# Reshaping a minibinder against a DUF6265 protein

A histidine sits in a loop of the target, followed by an aspartate, a phenylalanine and a proline, so that hydrogen-bonding, charged and nonpolar groups lie side by side. The target is a DUF6265 domain-containing protein from Bacteroidota, possibly just one domain of it, and the binder was a 67-residue miniprotein.

Target sequence: MKLPFITLFLVAIITGIQAQNISKETTSNFEKLSWLTGTWNRTNVKPGRTAHERWEMAGKYEMKGYGISMKEKDTAFVEKIRLVIKDDHIWYVADVPENKEPVYFKLTTITADGFTCENPAHDFPKRIDYKLNGNKLTATISAGDKAMTYLFERK

Starting binder: VLLLNRFVLKKDGKYYDSDGNEVEFDEDDSDLAPLPETYTIEGKTFTKFGTGEKKPFLDVVKKVLKQ

Co-folded model of the target and the binder:
């Protein structure tokens, strides 16, 4: 009489599968983002300002980013950003001290030289695009007809 | 990239933060300044600077209109 074994097997399957399944497609897509690591100096800043975005690997399938803005020699603003895998999707996660909660943007397009991530429920932006061209990086935030562009060069 | 979910409200040459408190703000020197949006509400002109959500902005407008 072996009824307990069936029950234990079903519980283990239910609790394990949804939390841990990452497809080869998602991991392969995450690996396309490795060009982002390093430091990117912003080139379209106002006089008296400097800014950079720095990215580093924080695990095999996690990247940590920092958007840092300076006024003269003082740090004026820091934005914490992550690229993570959750529920078999890649997410761009923005976390700033002024916001109550992090904002999640799902990566919807990933190529060897860029990505698009989206959050349609967000008022602005709804869409973030990163595009690499040699040692130059263009990041664009947008919603409908409104857009703002960040221009960078690799340090 | 800078993804602030906050704003500054301008009314009649004065500036207010997301809580409705009067603040100093330099339109020429702020990272919030690139995306101004102008509204006419009860016949008065308001300008929103930043990426904050519309509903919290309208709540601050109502607060400023009362005083």
């Amino acid at each position: 009489m072996k009824l307990p074994f069936i029950t234990l097997f079903l519980v283990a399957i239910i609790t394990g599968i949804q939390a841990q399944n990452i497809s080869k497609e998602t991991t392969s897509n995450f690996e396309k983002l490795s060009w982002l690591t390093g430091t990117w100096n912003r080139t379209n800043v106002k006089p008296g300002r400097t800014a950079h975005e720095r990215w580093e690997m924080a695990g095999k399938y996690e990247m940590k980013g920092y958007g840092i803005s300076m006024k003269e020699k003082d740090t004026a603003f820091v934005e914490k950003i992550r690229l993570v895998i959750k529920d078999d999707h890649i997410w761009y996660v923005a976390d700033v001290p002024e916001n109550k909660e992090p904002v999640y943007f799902k990566l919807t397009t990933i190529t060897a030289d860029g990505f698009t991530c989206e959050n349609p429920a967000h008022d602005f932006p709804k869409r973030i695009d990163y595009k690499l061209n040699g040692n130059k990086l263009t990041a664009t935030i947008s919603a409908g007809d409104k857009a703002m562009t960040y221009l960078f060069e690799r340090k | 990239v800078l993804l602030l979910n906050r704003f500054v409200l301008k009314k009649d040459g004065k500036y207010y933060d997301s809580d409705g408190n009067e603040v100093e703000f330099d339109e020429d020197d702020s990272d919030l300044a690139p995306l101004p949006e102008t509204y006419t509400i009860e016949g008065k002109t308001f300008t929103k600077f930043g990426t904050g959500e519309k509903k919290p902005f309208l709540d601050v407008v109502k607060k400023v209109l009362k005083q």

All structures and outcomes here come from modelling, and none was checked by experiment. Each candidate was built on the best design so far and compared with it. At first that was the starting binder, which could not be placed reliably on the target.

## E27K

E27K, a charge reversal in a binder loop, brought no predicted change. Neither version had a dependable position on the target, so there were no contacts to compare, and the starting design stayed.

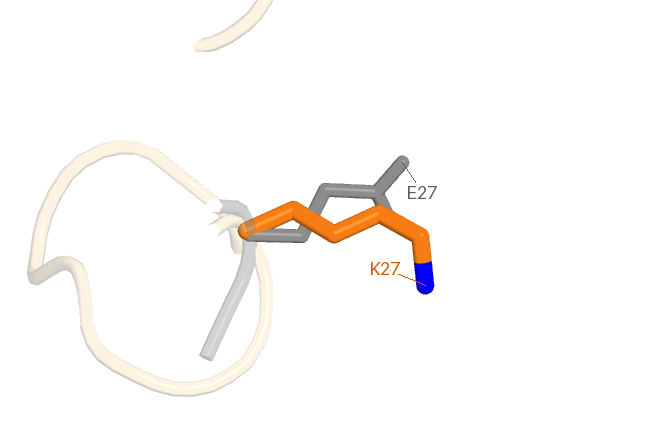
E27K, with no target residue near enough to draw; close-ups show the old side chain in gray, the new in orange and target residues in blue. The close-ups each come from a single predicted structure, whose polar contacts are dashed; the text goes by what most predictions agree on, which may be fewer bonds.

## D29Y

D29Y was computed to be unfavorable and was dropped. It replaced a small acidic loop residue with a bulky aromatic one, but with both placements uncertain, no contact explained the loss.

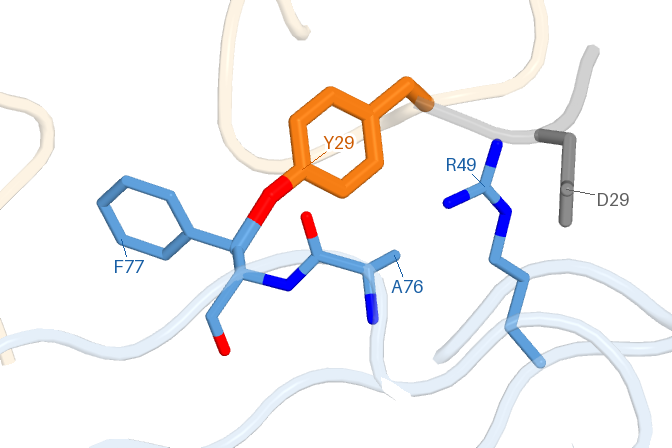
D29Y near target R49, A76 and F77, with the old binder superimposed on the new pose.

## R6T and P34N

Together, R6T and P34N left predicted binding about level and were not kept. In this candidate's loops, T6 only grazed target E98, and N34 only grazed target M148.

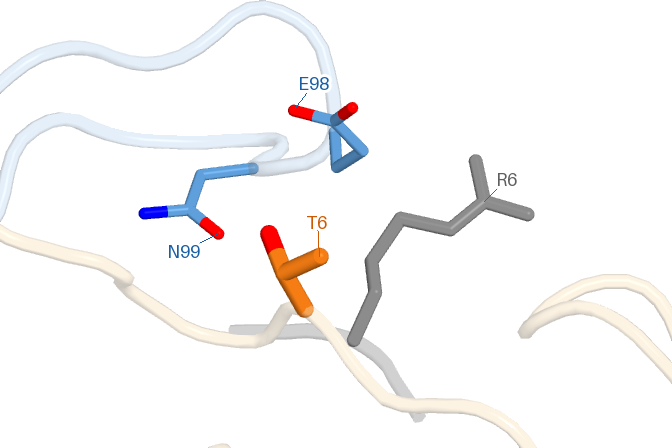
R6T with target E98 and N99.

## E27S

E27S was computed to be neutral. Removing this loop charge, like reversing it, left the binder without a settled position, and the starting design remained.

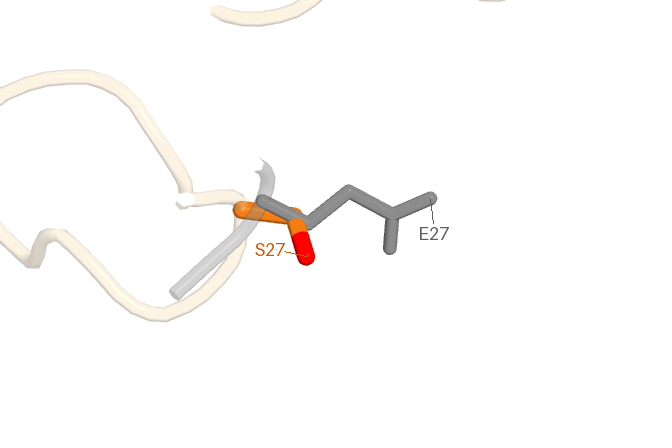
E27S, with no target residue close enough to show.

## E53M

The binder's E53M substitution gave neither a predicted gain nor a loss, and was set aside. Exchanging a loop carboxylate for a flexible nonpolar side chain did not resolve how the proteins met.

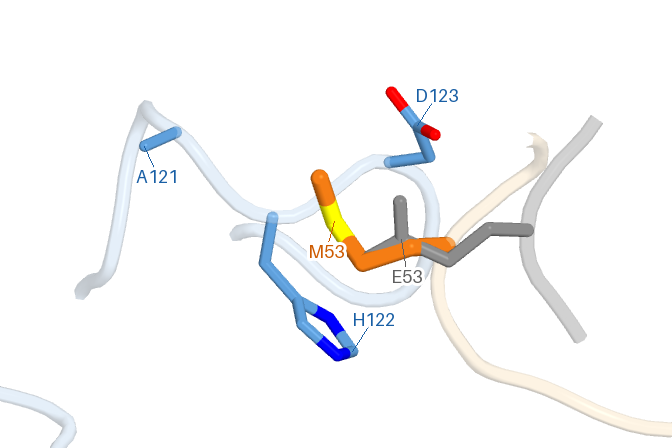
Binder E53M with target A121, H122 and D123.

## D29E and T51V

D29E with T51V was predicted to destabilize the complex and was discarded. One loop substitution lengthened an acid, and the other replaced a hydroxyl with a methyl group. The uncertain placement offered no way to divide the blame.

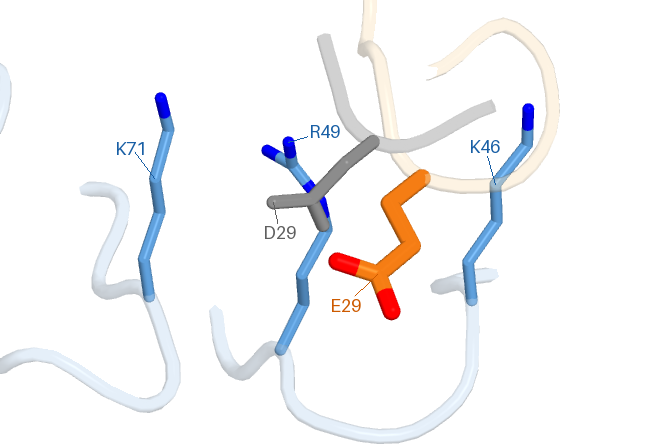
D29E with target K46, R49 and K71.

## L4N

L4N made little predicted difference and was not retained. The polar asparagine, in the binder's N-terminal loop, rested against target V96, but the leucine had no trustworthy contacts for comparison.

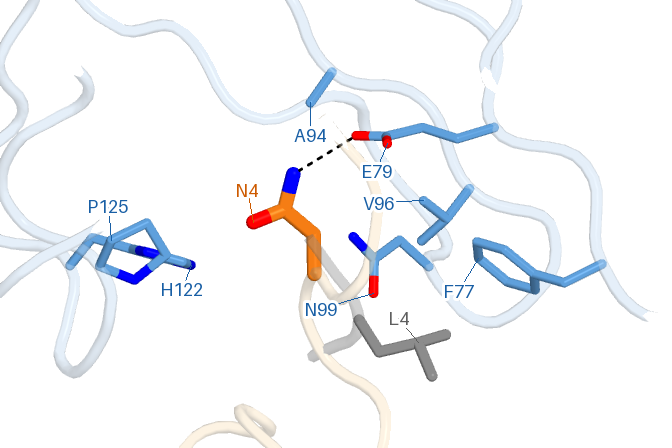
L4N among target residues including A94, V96, H122 and P125.

## L3I and D28T

The computed effect of L3I with D28T was negligible. Moving a branch point in one loop and removing a charge from another left the docking unresolved, and neither was kept.

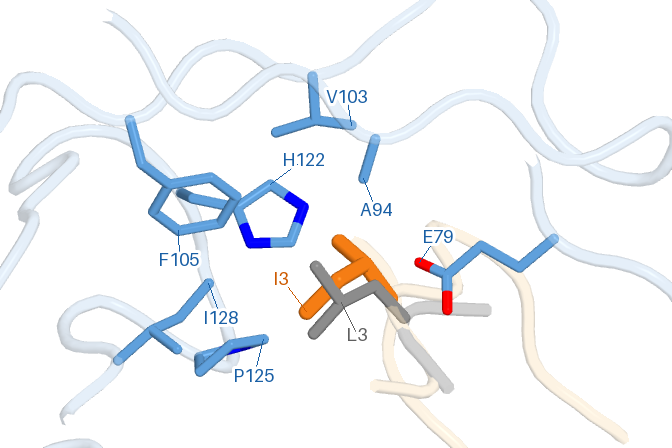
L3I among target residues including A94, V103, F105 and I128.

## L2G and E53G

L2G and the binder's E53G were jointly predicted to be neutral. Removing these two loop side chains produced no reliable placement, and the starting design again stood.

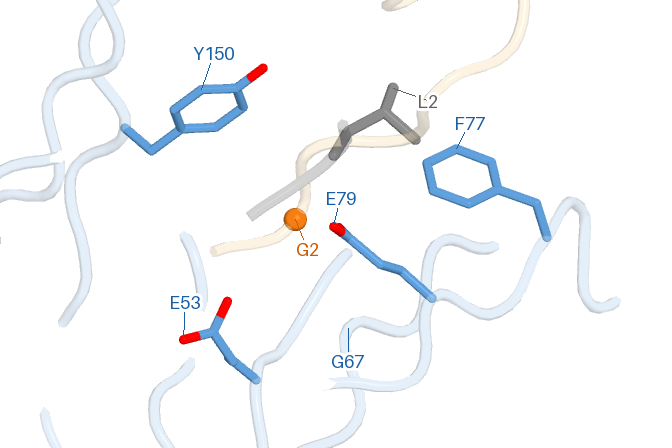
L2G with target E53, G67, F77, E79 and Y150.

## F49L and E53Q

F49L with the binder's E53Q gave a predicted gain, and this candidate became the best design so far. The binder now had a defined position. Its loop residue Q53 lay against target H122, hydrogen-bonded to it, and also bonded to the backbone of target D123 and F124. L49, in a binder strand, made no lasting target contact.

An amide can donate hydrogen bonds that a carboxylate cannot, and it avoids placing negative charge near target D123. That could explain the gain, and why methionine and glycine had not helped, but an indirect contribution from F49L could not be excluded.

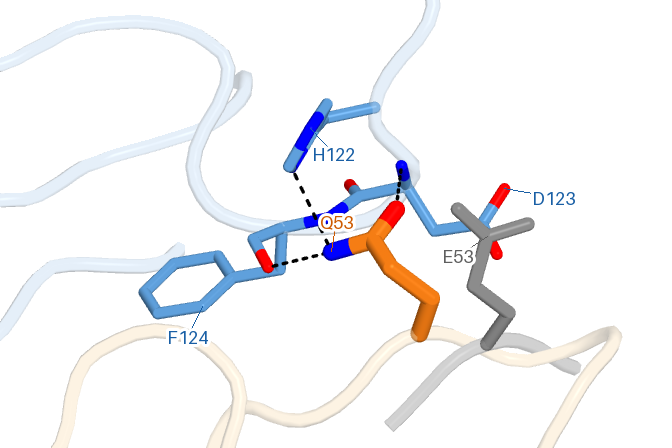
Binder E53Q with target H122, D123 and F124.

## E27L

E27L left the complex about as stable as before in the prediction and was not adopted. E27 had only brushed target K46, whereas L27 hydrogen-bonded to it through the backbone. Meanwhile, binder L4 lost its packing on target I128, and binder N5 on target V103, perhaps offsetting the new bond.

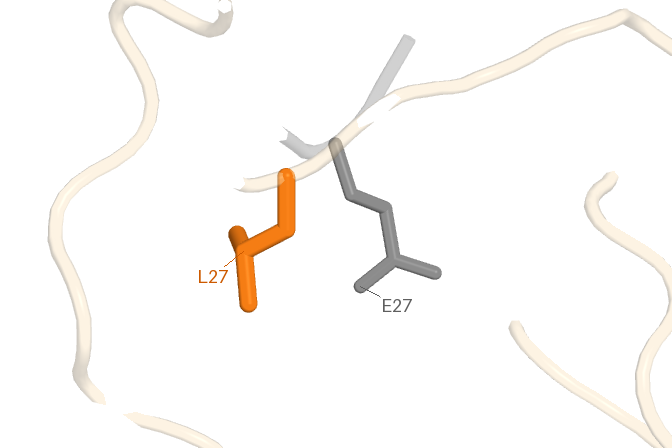
E27L, with no target residue within drawing range.

## N5S and D29I

A predicted loss followed N5S with D29I, and both were rejected. Binder N5 had packed against target V103 and hydrogen-bonded to target H122. Binder D29 had formed salt bridges with target R49 and K71, plus a backbone hydrogen bond to R49.

The candidate could no longer be placed reliably. Serine has less reach than asparagine and isoleucine cannot form salt bridges, so either could have been responsible.

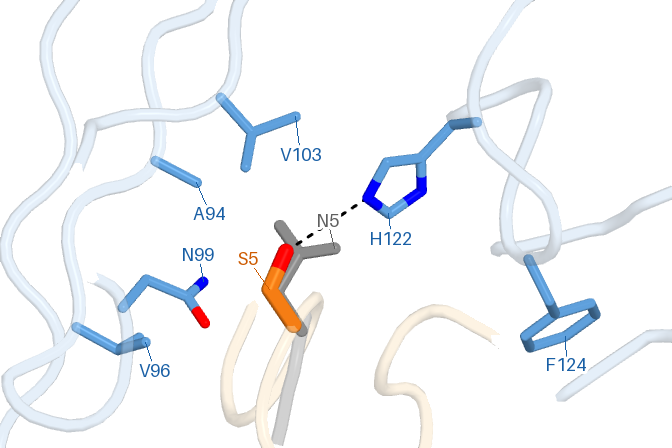
N5S among target residues including N99, V103 and H122.

## D29P and Q53R

D29P and Q53R together were computed to be unfavorable and were not carried forward. The binder again lost its defined position. Proline removed the charge that had paired with target R49 and K71, and it restricts the backbone. Arginine put a longer, positive side chain where glutamine had fitted against the target's H122 loop. Either disruption might account for the result.

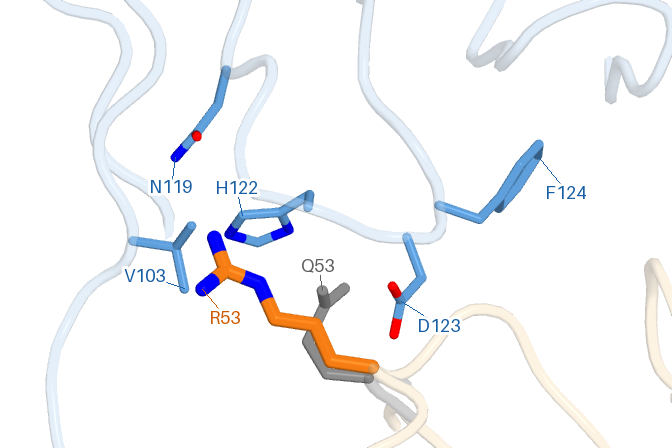
Q53R near target H122, D123 and F124, with the variant superimposed on the earlier design's pose.

## V1I and S18G

V1I with S18G produced no appreciable predicted change, so the best design so far stayed. At the binder's tip, I1 retained valine's packing on target Y130 and Y150 and added target A139 and I141. Its backbone still bonded to target Y92 but exchanged target Y130 for target E53. G18 lost serine's faint touch on target E98.

Binder L4 gained contacts with target E79 and Y92, and binder T51 with target P125, but Q53 lost its hydrogen bond to target H122. The interface seemed rearranged rather than improved.

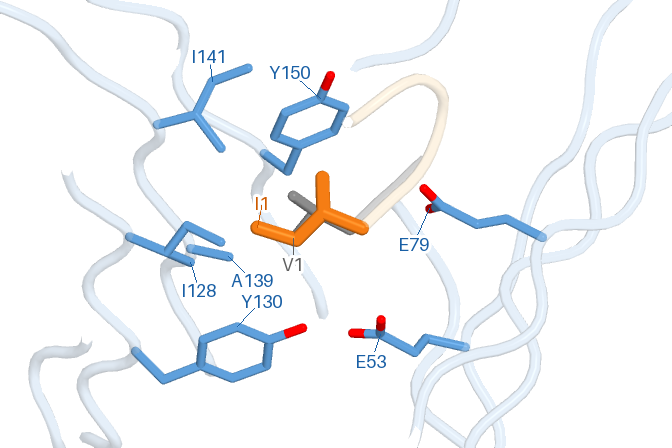
V1I among target residues including Y130, A139, I141 and Y150.

## E37D

E37D, in a binder strand, was predicted to be neutral and was left out. The shorter acid kept the salt bridge to target K146, suggesting that either length could reach it. Packing gained by binder L2 and L3 came with packing lost by binder L4 and N5.

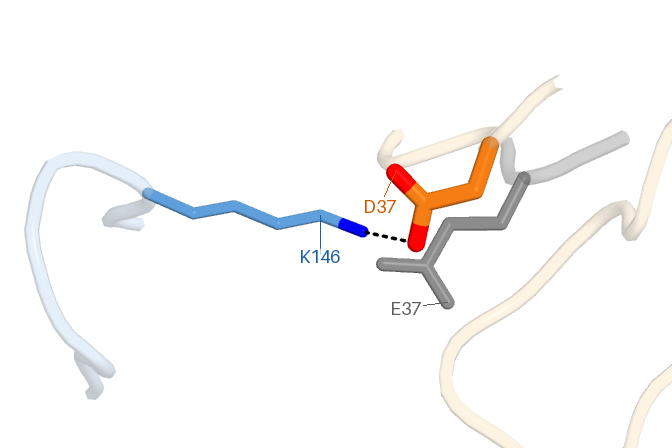
E37D with target K146.

## P34D

P34D was predicted to stabilize the complex greatly and was carried forward. The loop proline had packed against target M148, whereas the aspartate formed a salt bridge with target K46. Binder D31 now packed against M148, binder V1 gained target F152, and binder L4 gained target Y92, although binder E37 lost its salt bridge to target K146.

This substitution came alone, so the gain belonged to it. The negative charge probably mattered, since uncharged asparagine had not helped here, though that was tried alongside R6T in the starting design.

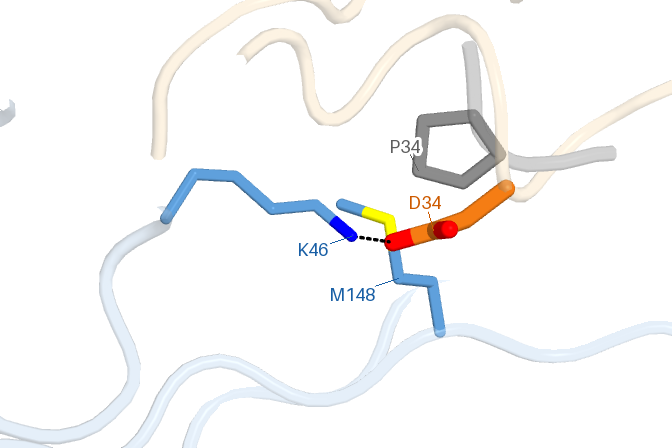
P34D with target K46 and M148.

## N5F, R6I, L49F and Q53S

Combining N5F, R6I, L49F and Q53S caused a large predicted loss, and the candidate was discarded. F5 added packing on target A94 and F105 but lost N5's backbone hydrogen bond to target N99, while binder L4 lost contact with A94. I6 stayed against target F77 but gave up arginine's salt bridge to target E98.

The shorter S53 still bonded to the backbone of target D123 but no longer reached target A121 or H122. Binder position 49 had no stable target contact with either residue. Lost polar contacts may have outweighed the added aromatic packing, but no single substitution could be blamed.

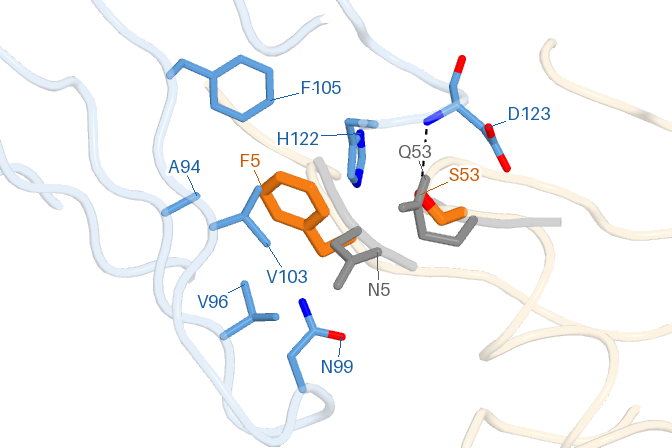
N5F and Q53S among target residues including N99, V103, F105, H122 and D123.

## S30W and L35W

S30W with L35W was computed to be strongly unfavorable and was abandoned. In this binder loop, L35 had nestled against target F124, K146 and M148. W35 kept M148 and reached target A147 but lost the other two, suggesting that the large ring fitted poorly.

W30 made a backbone hydrogen bond to target K46, which serine had hardly touched. The backbone bond to target R49 passed from binder D29 to D28, and binder D26 paired with target K71. Either tryptophan may have distorted the loop.

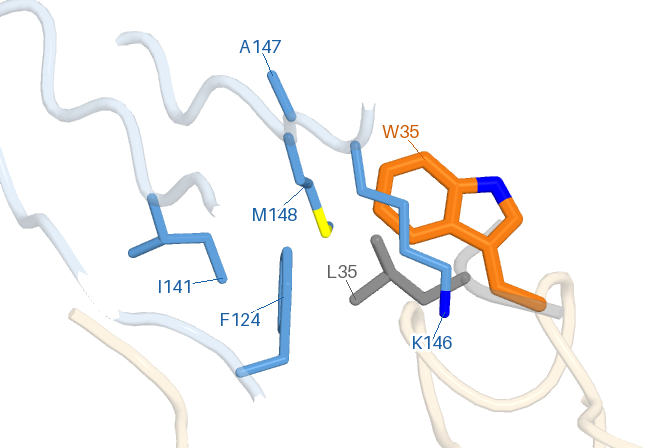
L35W with target F124, I141, K146, A147 and M148.

## L3N, L4I, R6I and V8I

L3N, L4I, R6I and V8I together gave a predicted gain and were kept. Like L3, N3 lay against target F77 with its backbone bonded to target E79. I4 retained leucine's packing on target A94, P125 and I128 and its backbone bond to target H122, while trading target Y92 for V103 and F105.

I6 kept target F77 but lost the salt bridge to target E98, which therefore appeared dispensable here. I8, in a binder strand, stayed off the interface like the valine before it. Binder V1 shifted from target Y92 and Y130 toward target A51, G67 and E79. A better nonpolar fit at position 4 was a plausible cause of the gain, but no candidate isolated it.

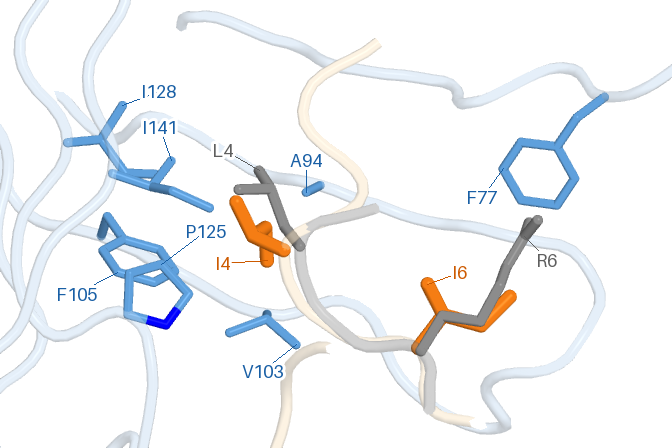
L4I and R6I among target residues including F77, A94, V103, F105, P125 and I128.

## The resulting design

That candidate was the best overall, carrying L3N, L4I, R6I, V8I, P34D, F49L and E53Q. It showed a large predicted gain over the start, with a confidently modelled interface.

Final binder: VLNINIFILKKDGKYYDSDGNEVEFDEDDSDLADLPETYTIEGKTFTKLGTGQKKPFLDVVKKVLKQ

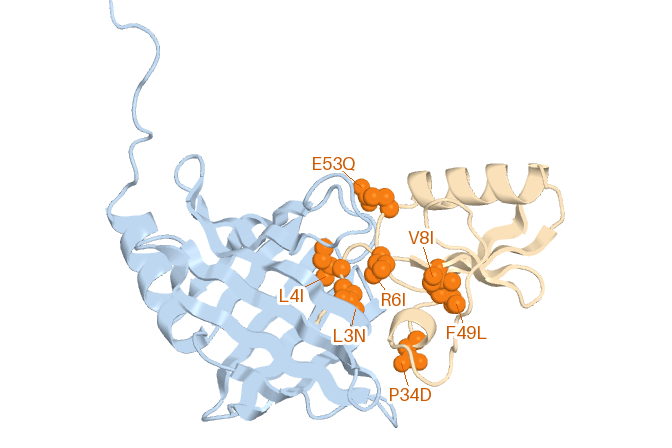
The final complex, with the target pale blue, the binder pale orange and side chains that differ from the start as orange spheres.

## What this target wants from a binder

The predictions favor an N-terminal segment that combines backbone hydrogen bonds with aliphatic packing. Binder V1 lay against target A51, G67 and F152, L2 against target Y130, A139, I141 and Y150, and I4 against the target's nonpolar patch around V103 and F105. The backbones of binder residues 1 to 3 bonded to target E79, and binder N5 bonded to target N99.

They also favor an acidic binder loop facing the target's basic residues, with D29 paired to R49 and K71, D31 to R42, and D34 to K46. Aspartate at position 34 had the clearest individual support. Beside it, leucine at position 35 suited target F124, K146 and M148. At binder position 53, the models favor a neutral amide long enough to engage the target's H122 loop, flanked by backbone bonds from binder G52 and K54.

The models argue against replacing binder D29, since every candidate that did so fared worse, even one that kept the charge. Tryptophans at binder positions 30 and 35, and substitutions of N5 or Q53, also look risky, although these were tried only in combinations.